# Side-chain substitutions in a nanobody against a flavodoxin-like protein

The target is a flavodoxin-like domain-containing protein from Corynebacterium.

Target sequence: MRPCLLVVHHSPTHTLRAATDTVLRAAEAAAAEINATLPAERHLEVRERDALEPDATELLGASALLFGTSANFGYISGALKHYFDSTYLQVTTDESYTARAVPFGYWIRGGYDTTGAQKAMDAITTGYGWTMASSPVCFTGDPVPHSDDLRALAENTVGAWYAALD

Starting nanobody, numbered sequentially along the chain: QVQLQESGGGLVQPGGSLRLSCAASGSTFSSDSVGWYRQPPGKQREWVATIFPWDRIWYADSVKGRFAISRDNAKNTVYLQMNDLKPEDTAVYYCNAKRDDRVSWGQGTQVTVSS

Structure prediction before any mutation:
Amino acid sequence: MRPCLLVVHHSPTHTLRAATDTVLRAAEAAAAEINATLPAERHLEVRERDALEPDATELLGASALLFGTSANFGYISGALKHYFDSTYLQVTTDESYTARAVPFGYWIRGGYDTTGAQKAMDAITTGYGWTMASSPVCFTGDPVPHSDDLRALAENTVGAWYAALD
Amino acid sequence: QVQLQESGGGLVQPGGSLRLSCAASGSTFSSDSVGWYRQPPGKQREWVATIFPWDRIWYADSVKGRFAISRDNAKNTVYLQMNDLKPEDTAVYYCNAKRDDRVSWGQGTQVTVSS
Repeated sequence: MRPCLLVVHHSPTHTLRAATDTVLRAAEAAAAEINATLPAERHLEVRERDALEPDATELLGASALLFGTSANFGYISGALKHYFDSTYLQVTTDESYTARAVPFGYWIRGGYDTTGAQKAMDAITTGYGWTMASSPVCFTGDPVPHSDDLRALAENTVGAWYAALD
Repeated sequence: QVQLQESGGGLVQPGGSLRLSCAASGSTFSSDSVGWYRQPPGKQREWVATIFPWDRIWYADSVKGRFAISRDNAKNTVYLQMNDLKPEDTAVYYCNAKRDDRVSWGQGTQVTVSS
């Protein structure tokens, strides 16, 4: 099985999709650069997952992770919460998985305030034992001014995975 | 088979600068991705920066804007210029060269940032 960067999100609006696409394009570009130095069986695949379609087995198999959410009513999106609720027990009881300290990152786009959503993300992801690969990108409004930060988030997460390869 | 040796470490005060060298022998590494890593006292080794064969460069967030990696193929050497050094940059610094499924590590050089 090829290594996988799993990008989990639910982006139902144009604004949320724009941020997600910036992350996805940067992750795919970074993976393509790194894969040029690797044999085919070690190529990093970038895989997108709608948070409303949780798959715990897929999450267990991921080599690196990115999560995207809106900030809704001081919290993460219901879609991403559903993903975590649906995968938490199976993933966190797999002792070999949490010992791997899988690198991860996240972004949050809010209309007003992202601090409650960020607090929730930090609390939830601590339970999984993942290692933060990059500072989270939390912003309000238009994603275009934050494109460099979103690209860096993706690049740093791919980079953390690549740096750990033996 | 490439062999790597780091040099340029030492003791420096906060705000100071050092330039580390990763010199290759045994073969050229112009086709390798060369990375710098550091191991702070009592902590796991962490990634610092990578330069790819086509000269694309990635930096860890903690060093971006302060550190600069460069390659000199004529000298078969990769450099890490470290500016605005902080006590938390104290570590043994290692370089490696990656190509296909092979990784070669250097022996490491100590950097100590202390007032």

Every structure and outcome here is a prediction, and none comes from a binding measurement.

## Design 1: Trp54→Lys and Asp101→Trp

With Trp54→Lys in CDR2 and Asp101→Trp in CDR3, the nanobody scores about level with the starting design. Trp54 rests against the target's helical residues Glu33 and Thr37, whereas lysine finds no lasting partner. Asp101 only grazes target Pro39 and Arg42, and tryptophan settles onto the proline. Elsewhere, binder Phe52 gains contact with target Glu33, and binder Lys98 loses its hydrogen bond to the backbone of target Leu165. Gains and losses may cancel. The starting design remains the running best.

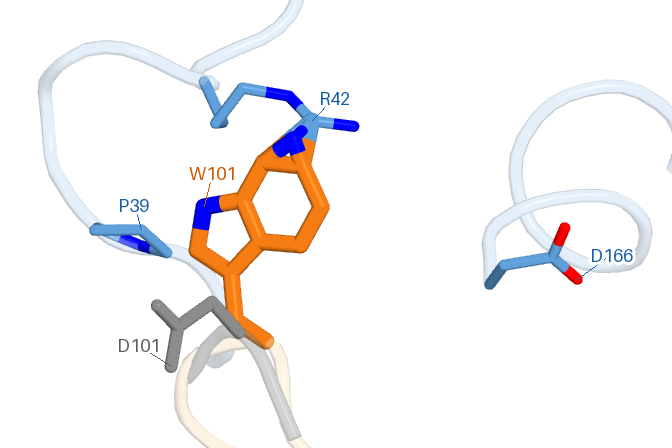
Asp101→Trp near target Pro39, Arg42 and Asp166, with the old side chain in gray, the new one in orange and target residues in blue. Only one of the repeated predictions is pictured each time, with dashes for its possible hydrogen bonds; only those that persist from model to model count as bonds in the text.

## Design 2: Ser33→Tyr and Asp101→Met

Combining Ser33→Tyr in CDR1 with Asp101→Met weakens predicted binding, and neither is kept. The binder's small Ser33 lies against target Tyr162 and hydrogen-bonds to it, so an aromatic ring may not fit there. The variant has no reliable modelled pose, however, and the methionine could also contribute.

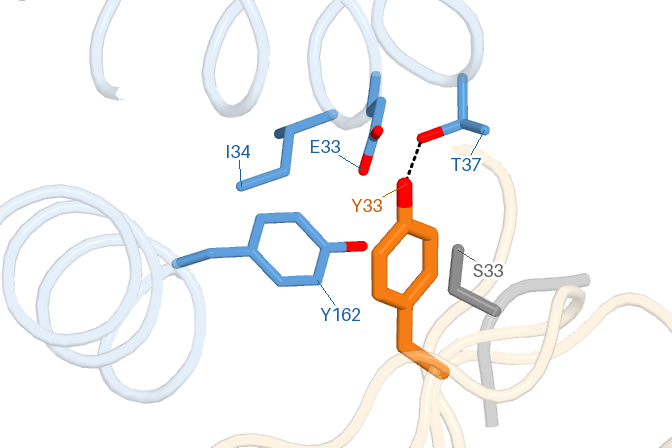
Ser33→Tyr on the binder, with target Glu33, Ile34, Thr37 and Tyr162.

## Design 3: Phe52→Leu

The CDR2 substitution Phe52→Leu is favored by the calculation. Phenylalanine contacts target Ile34 and Tyr162, while leucine contacts Glu33 and Tyr162. Nearby, binder Thr50 now meets target Tyr162 and binder Pro53 meets target Thr37, although binder Trp58 loses target Val158 and binder Asp61 loses a hydrogen bond to target Ser134. A smaller hydrophobic side chain plausibly lets CDR2 sit more closely on the target helices. This design becomes the running best.

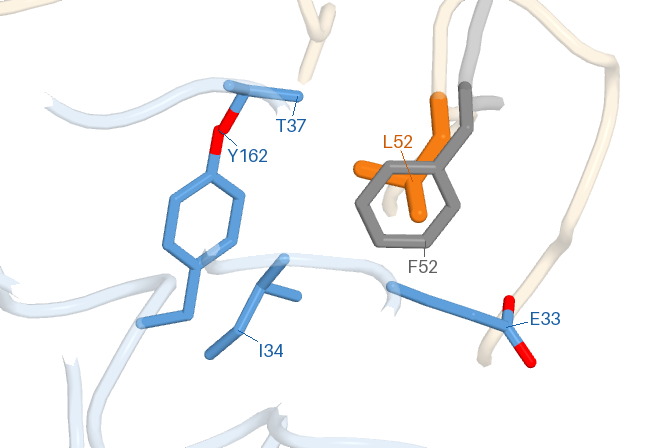
Phe52→Leu among target Glu33, Ile34, Thr37 and Tyr162.

## Design 4: Leu52→His and Asp100→Phe

Leu52→His together with Asp100→Phe in CDR3 brings a large predicted loss, and the pair is dropped. In the running best, Leu52 leans on target Glu33 and Tyr162, and Asp100 forms a main-chain hydrogen bond with the backbone of target Thr37. Polar histidine may suit the first site poorly, or phenylalanine may disturb the loop. The variant cannot be placed with confidence, so both ideas are conjecture.

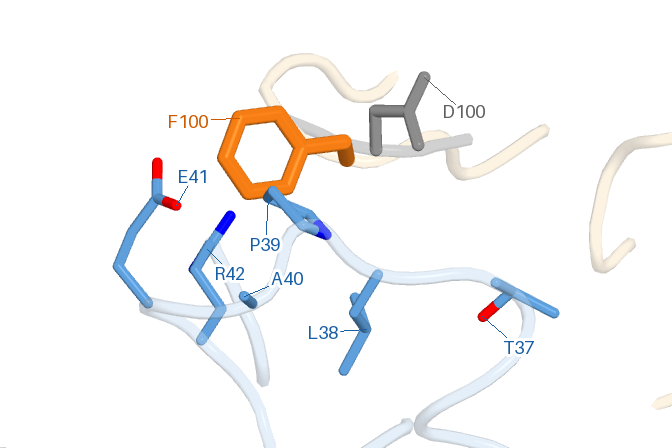
Asp100→Phe, laid onto the earlier design's pose, beside target residues Thr37 through Arg42.

## Design 5: Ser33→Tyr and Asp101→Gly

A design carrying Ser33→Tyr and Asp101→Gly scores far below the running best and is set aside. As in design 2, tyrosine replaces the serine that bonds to target Tyr162, and no dependable pose emerges. The repetition casts suspicion on the tyrosine, though glycine could also loosen CDR3.

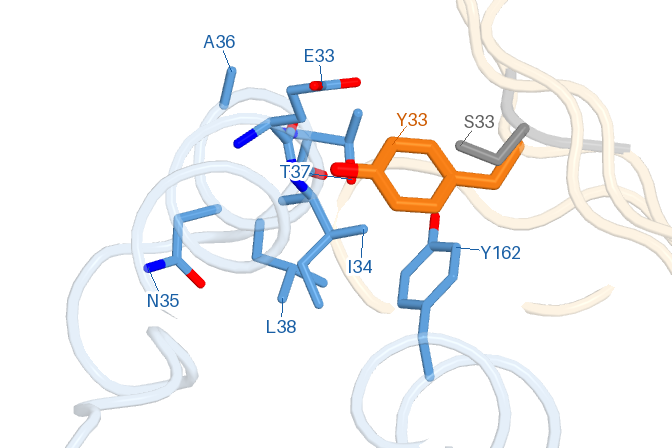
Binder Ser33→Tyr, overlaid on the earlier pose, with target Glu33 through Leu38 and Tyr162.

## Design 6: Pro53→Leu

On its own, Pro53→Leu in CDR2 is strongly disfavored by the calculation, so proline stays. Pro53 touches target Thr37, and its ring restricts the binder's backbone. Leucine is also hydrophobic but lacks that constraint, which suggests that loop shape matters here. The variant's placement is too uncertain to confirm this.

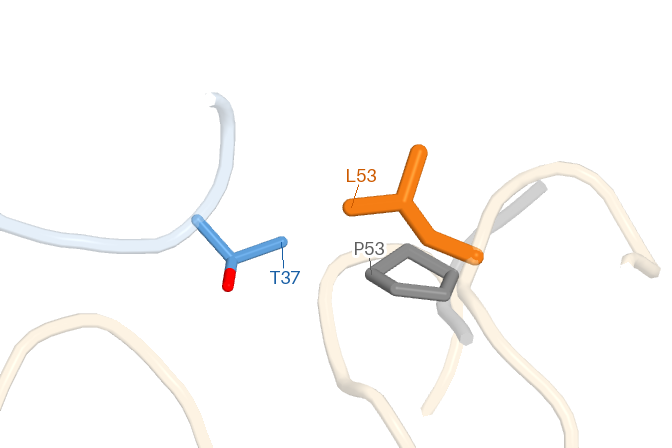
Pro53→Leu next to target Thr37.

## Design 7: Trp54→Ser and Arg56→Leu

Predicted binding is stronger with Trp54→Ser and Arg56→Leu, both in CDR2. Tryptophan covers target Glu33, Ala36 and Thr37, whereas serine offers a hydrogen bond to Glu33. Arginine forms salt bridges with target Glu33 and Glu155, which leucine only brushes. Binder Asp61 also gains contact with target Ser134, while binder Thr50 leaves target Tyr162.

Exposed salt bridges often contribute little, because water competes for the charges, and a short hydroxyl side chain may serve Glu33 well enough. Neither substitution is isolated, and both enter the running best.

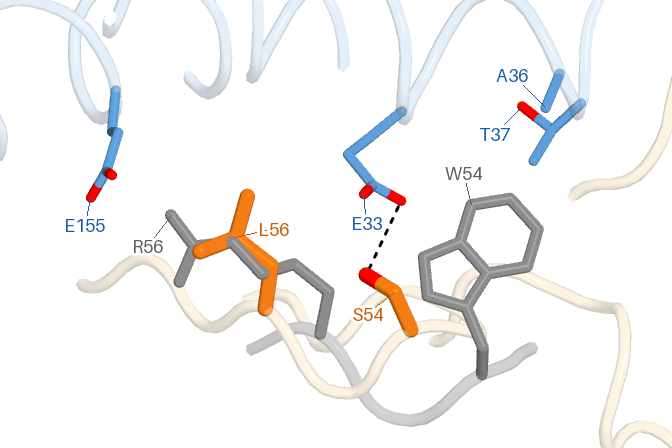
Trp54→Ser and Arg56→Leu facing target Glu33, Ala36, Thr37 and Glu155.

## Design 8: Leu56→Arg and Arg99→Asn

The reversal Leu56→Arg, paired with Arg99→Asn in CDR3, gives a predicted loss. Arg56 recovers its salt bridges to target Glu33 and Glu155, and binder Asp100 gains contact with target Leu38. Position 99 hardly reaches target Thr37 with either side chain. These contacts do not explain the loss, but they show that added salt bridges do not guarantee a gain. Leu56 and Arg99 are retained.

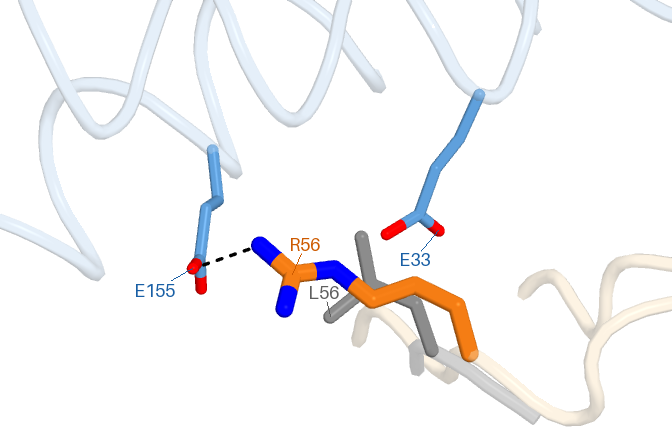
Leu56→Arg with target Glu33 and Glu155.

## Design 9: Leu52→Phe and Lys98→His

Leu52→Phe with Lys98→His in CDR3 makes predicted binding much weaker, and both are discarded. Lys98 donates hydrogen bonds to the backbone of target Tyr162, Ala163 and Leu165, where a helix gives way to a loop. Histidine is shorter and mostly neutral, so it probably cannot fill that role, though there is no trustworthy pose to inspect. The phenylalanine also undoes the substitution favored in design 3.

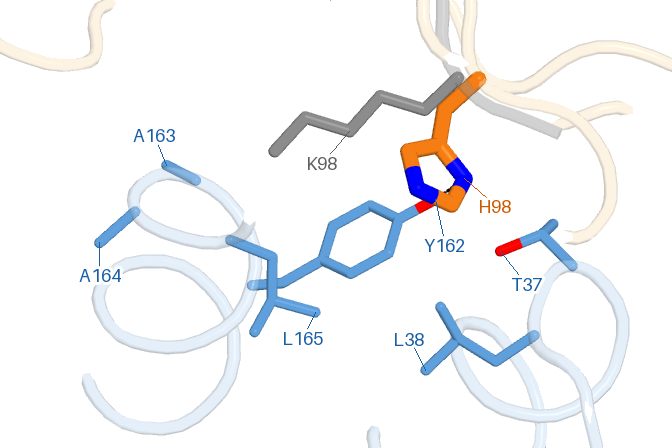
Lys98→His near target Thr37, Leu38 and Tyr162 through Leu165.

## Design 10: Ser33→Asp and Asp100→Ser

The calculation heavily disfavors Ser33→Asp with Asp100→Ser, leaving the running best unchanged. The new binding geometry is unresolved. Position 100 bonds to target Thr37 through its backbone, which serine could in principle preserve. A charge at binder position 33, against target Tyr162, is therefore the likelier problem, although the pair does not separate the effects.

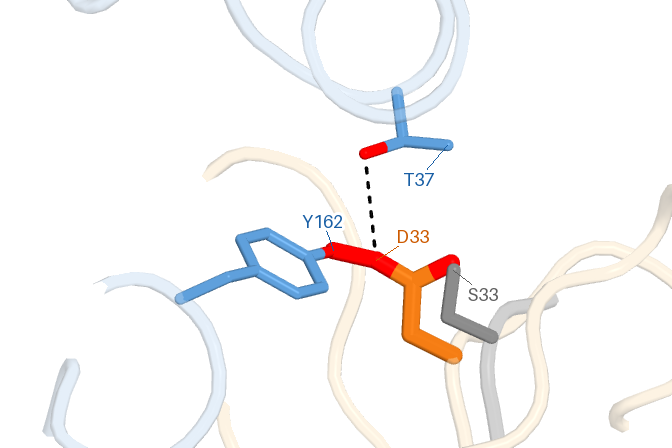
Binder Ser33→Asp beside target Thr37 and Tyr162.

## Design 11: Trp58→Leu and Lys98→Arg

Trp58→Leu in CDR2 and Lys98→Arg together produce a large predicted gain. Tryptophan spans target Ala30, Ile34, Glu155 and Gly159, and leucine keeps only Glu155 and Gly159. Meanwhile the binder's framework Trp47 reaches target Gly159 and Ala160, and binder Thr50 returns to target Tyr162. Less bulk may let the nanobody approach this helix, whose small residues leave a shallow surface.

Arg98 lies along target Tyr162 and Leu165 and hydrogen-bonds to the backbone of Leu165 and Asp166. Its length and broad guanidinium group seem suited to this end of the chain, despite the nearby positive charge of target Arg42. Binder Val103 loses its packing against target Asp166. The gain belongs to the pair, and both substitutions join the running best.

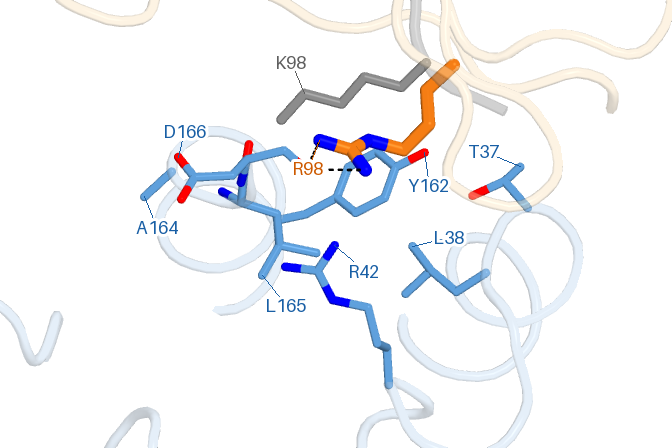
Lys98→Arg with target residues including Arg42, Tyr162, Leu165 and Asp166.

## Design 12: Asp100→Met

Asp100→Met leaves predicted binding essentially unchanged and is not adopted. Methionine preserves the main-chain hydrogen bond to target Thr37 and adds contact with target Leu38. The backbone bond appears to matter more than the choice between these two side chains.

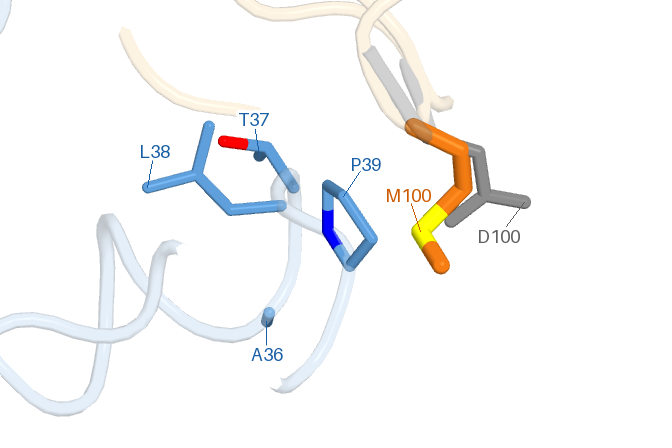
Asp100→Met alongside target Ala36, Thr37, Leu38 and Pro39.

## Design 13: Thr50→Gln and Asp101→Asn

With Thr50→Gln in CDR2 and Asp101→Asn, the design falls far below the running best, and neither is carried forward. By now Asp101 rests on target Pro39 and Arg42 and forms a salt bridge with the arginine. Asparagine keeps the packing but offers a neutral hydrogen bond instead. Gln50 still meets target Tyr162, while binder Leu58 loses target Gly159. The negative charge may help offset binder Arg98 near target Arg42, or the longer glutamine may hold the surfaces apart.

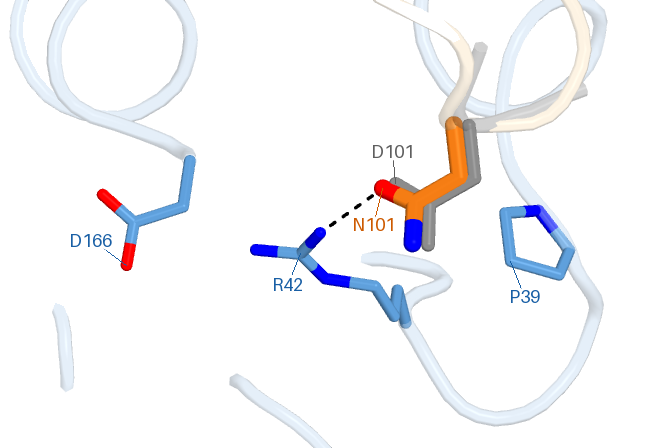
Asp101→Asn with target Pro39, Arg42 and Asp166.

## Design 14: Ser33→Glu and Leu58→Ile

A large predicted loss follows Ser33→Glu and Leu58→Ile, so the running best stands. Glutamate brings length and charge to the serine's site on target Tyr162. Isoleucine branches closer to the backbone than leucine and might fit differently against target Glu155 and Gly159. Without a convincing pose, the cause remains open.

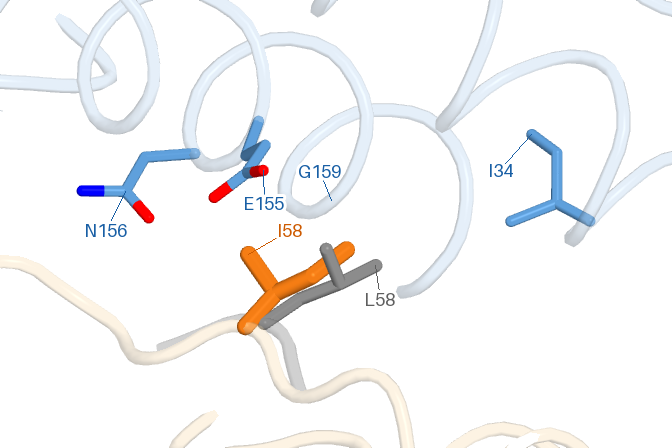
Leu58→Ile, superimposed on the earlier pose, with target Ile34, Glu155, Asn156 and Gly159.

## Design 15: Ser33→Asn

Predicted binding is far weaker with Ser33→Asn alone, and serine is kept. Asparagine retains the hydrogen bond and packing with target Tyr162 and adds both with target Thr37. However, binder Leu52 loses Tyr162, and binder Asp101 no longer nestles against target Arg42. Even a modest increase in size seems to displace other parts of the interface, which would fit the losses in designs with tyrosine, aspartate or glutamate here.

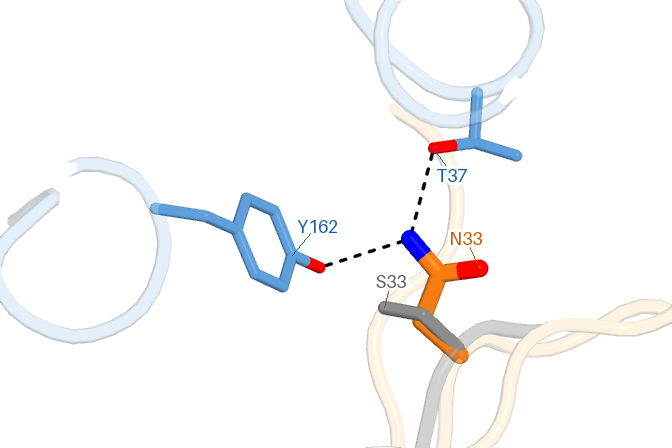
Binder Ser33→Asn with target Thr37 and Tyr162.

## Design 16: Ser54→Asn and Arg98→Asn

The pair Ser54→Asn and Arg98→Asn is strongly disfavored by the calculation and is not kept. Ser54 bonds to target Glu33, and Arg98 reaches the backbone of target Leu165 and Asp166. Asparagine is probably too short for the latter task, but the variant's pose is uncertain and either substitution could be responsible.

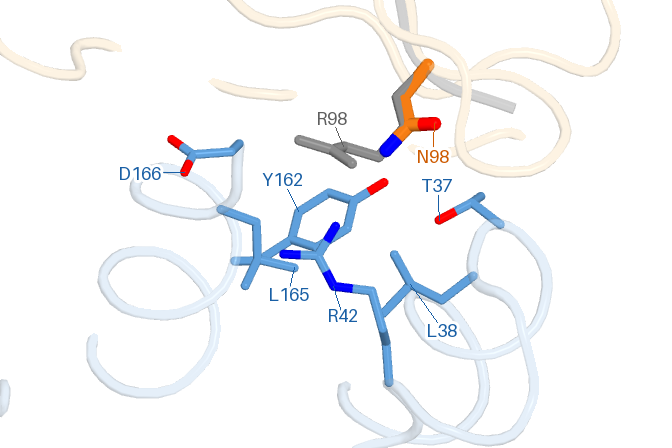
Arg98→Asn, placed on the earlier pose, with target residues including Arg42, Tyr162, Leu165 and Asp166.

## Design 17: Val103→Gln

Val103→Gln in CDR3 scores about the same as the running best, and valine stays. Valine only skims target Asp166, and glutamine is similarly marginal against Leu165 and Asp166, as might be expected at the rim of an interface.

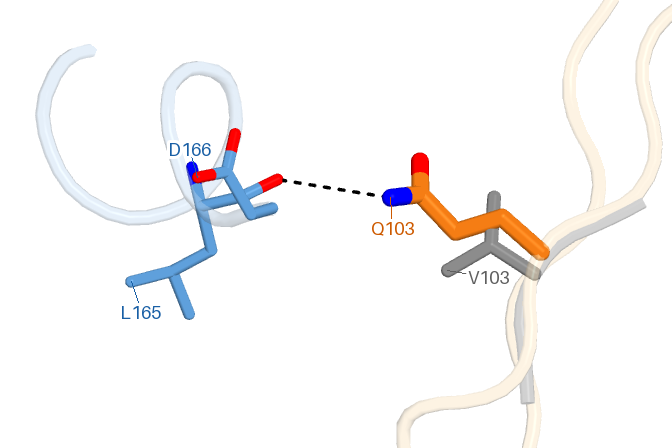
Val103→Gln near target Leu165 and Asp166.

## The overall best design

Design 11 is the overall best and scores far above the start. It carries Phe52→Leu, Trp54→Ser, Arg56→Leu, Trp58→Leu and Lys98→Arg, and its interface is predicted with confidence.

Final sequence: QVQLQESGGGLVQPGGSLRLSCAASGSTFSSDSVGWYRQPPGKQREWVATILPSDLILYADSVKGRFAISRDNAKNTVYLQMNDLKPEDTAVYYCNARRDDRVSWGQGTQVTVSS

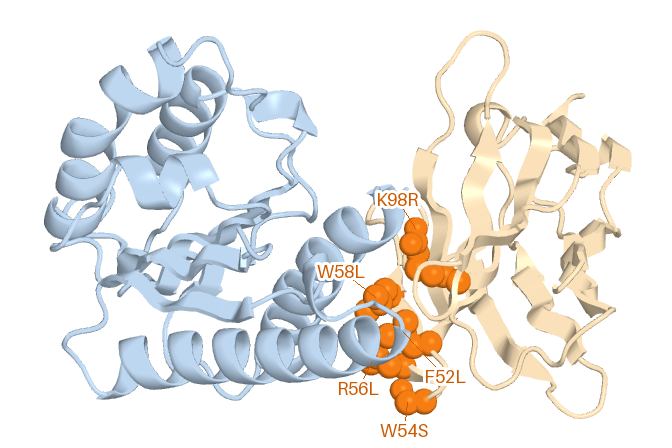
The whole final complex, with the target in pale blue, the binder in pale orange and side chains that differ from the start as orange spheres.

## What this target wants from a binder

The predictions favor a close fit around target Tyr162, supplied by the binder's small polar Ser33 and Thr50 and its aliphatic Leu52. In the framework, Tyr37 and Trp47 cover target Ala163, with Trp47 extending to Gly159 and Ala160, while Asp61 hydrogen-bonds to target Ser135.

In CDR2, they favor compact side chains over the original aromatics and arginine: rigid Pro53 on target Thr37, Ser54 bonding to target Glu33, Leu56 on target Ala30 and Glu33, and Leu58 on target Glu155 and Gly159. In CDR3, they favor a long hydrogen-bond donor, Arg98, at the target's C-terminal backbone, a main-chain bond from position 100 to target Thr37, and acidic Asp101 opposite target Arg42. Several of these preferences rest on paired substitutions.

The calculations argue most directly against enlarging binder Ser33 or exchanging Pro53 for leucine. More tentatively, they argue against shortening residue 98, placing histidine at 52, or lengthening residue 50 while neutralizing 101. Extra contacts alone do not ensure stronger predicted binding, and they seem worthwhile only when the rest of the interface stays seated.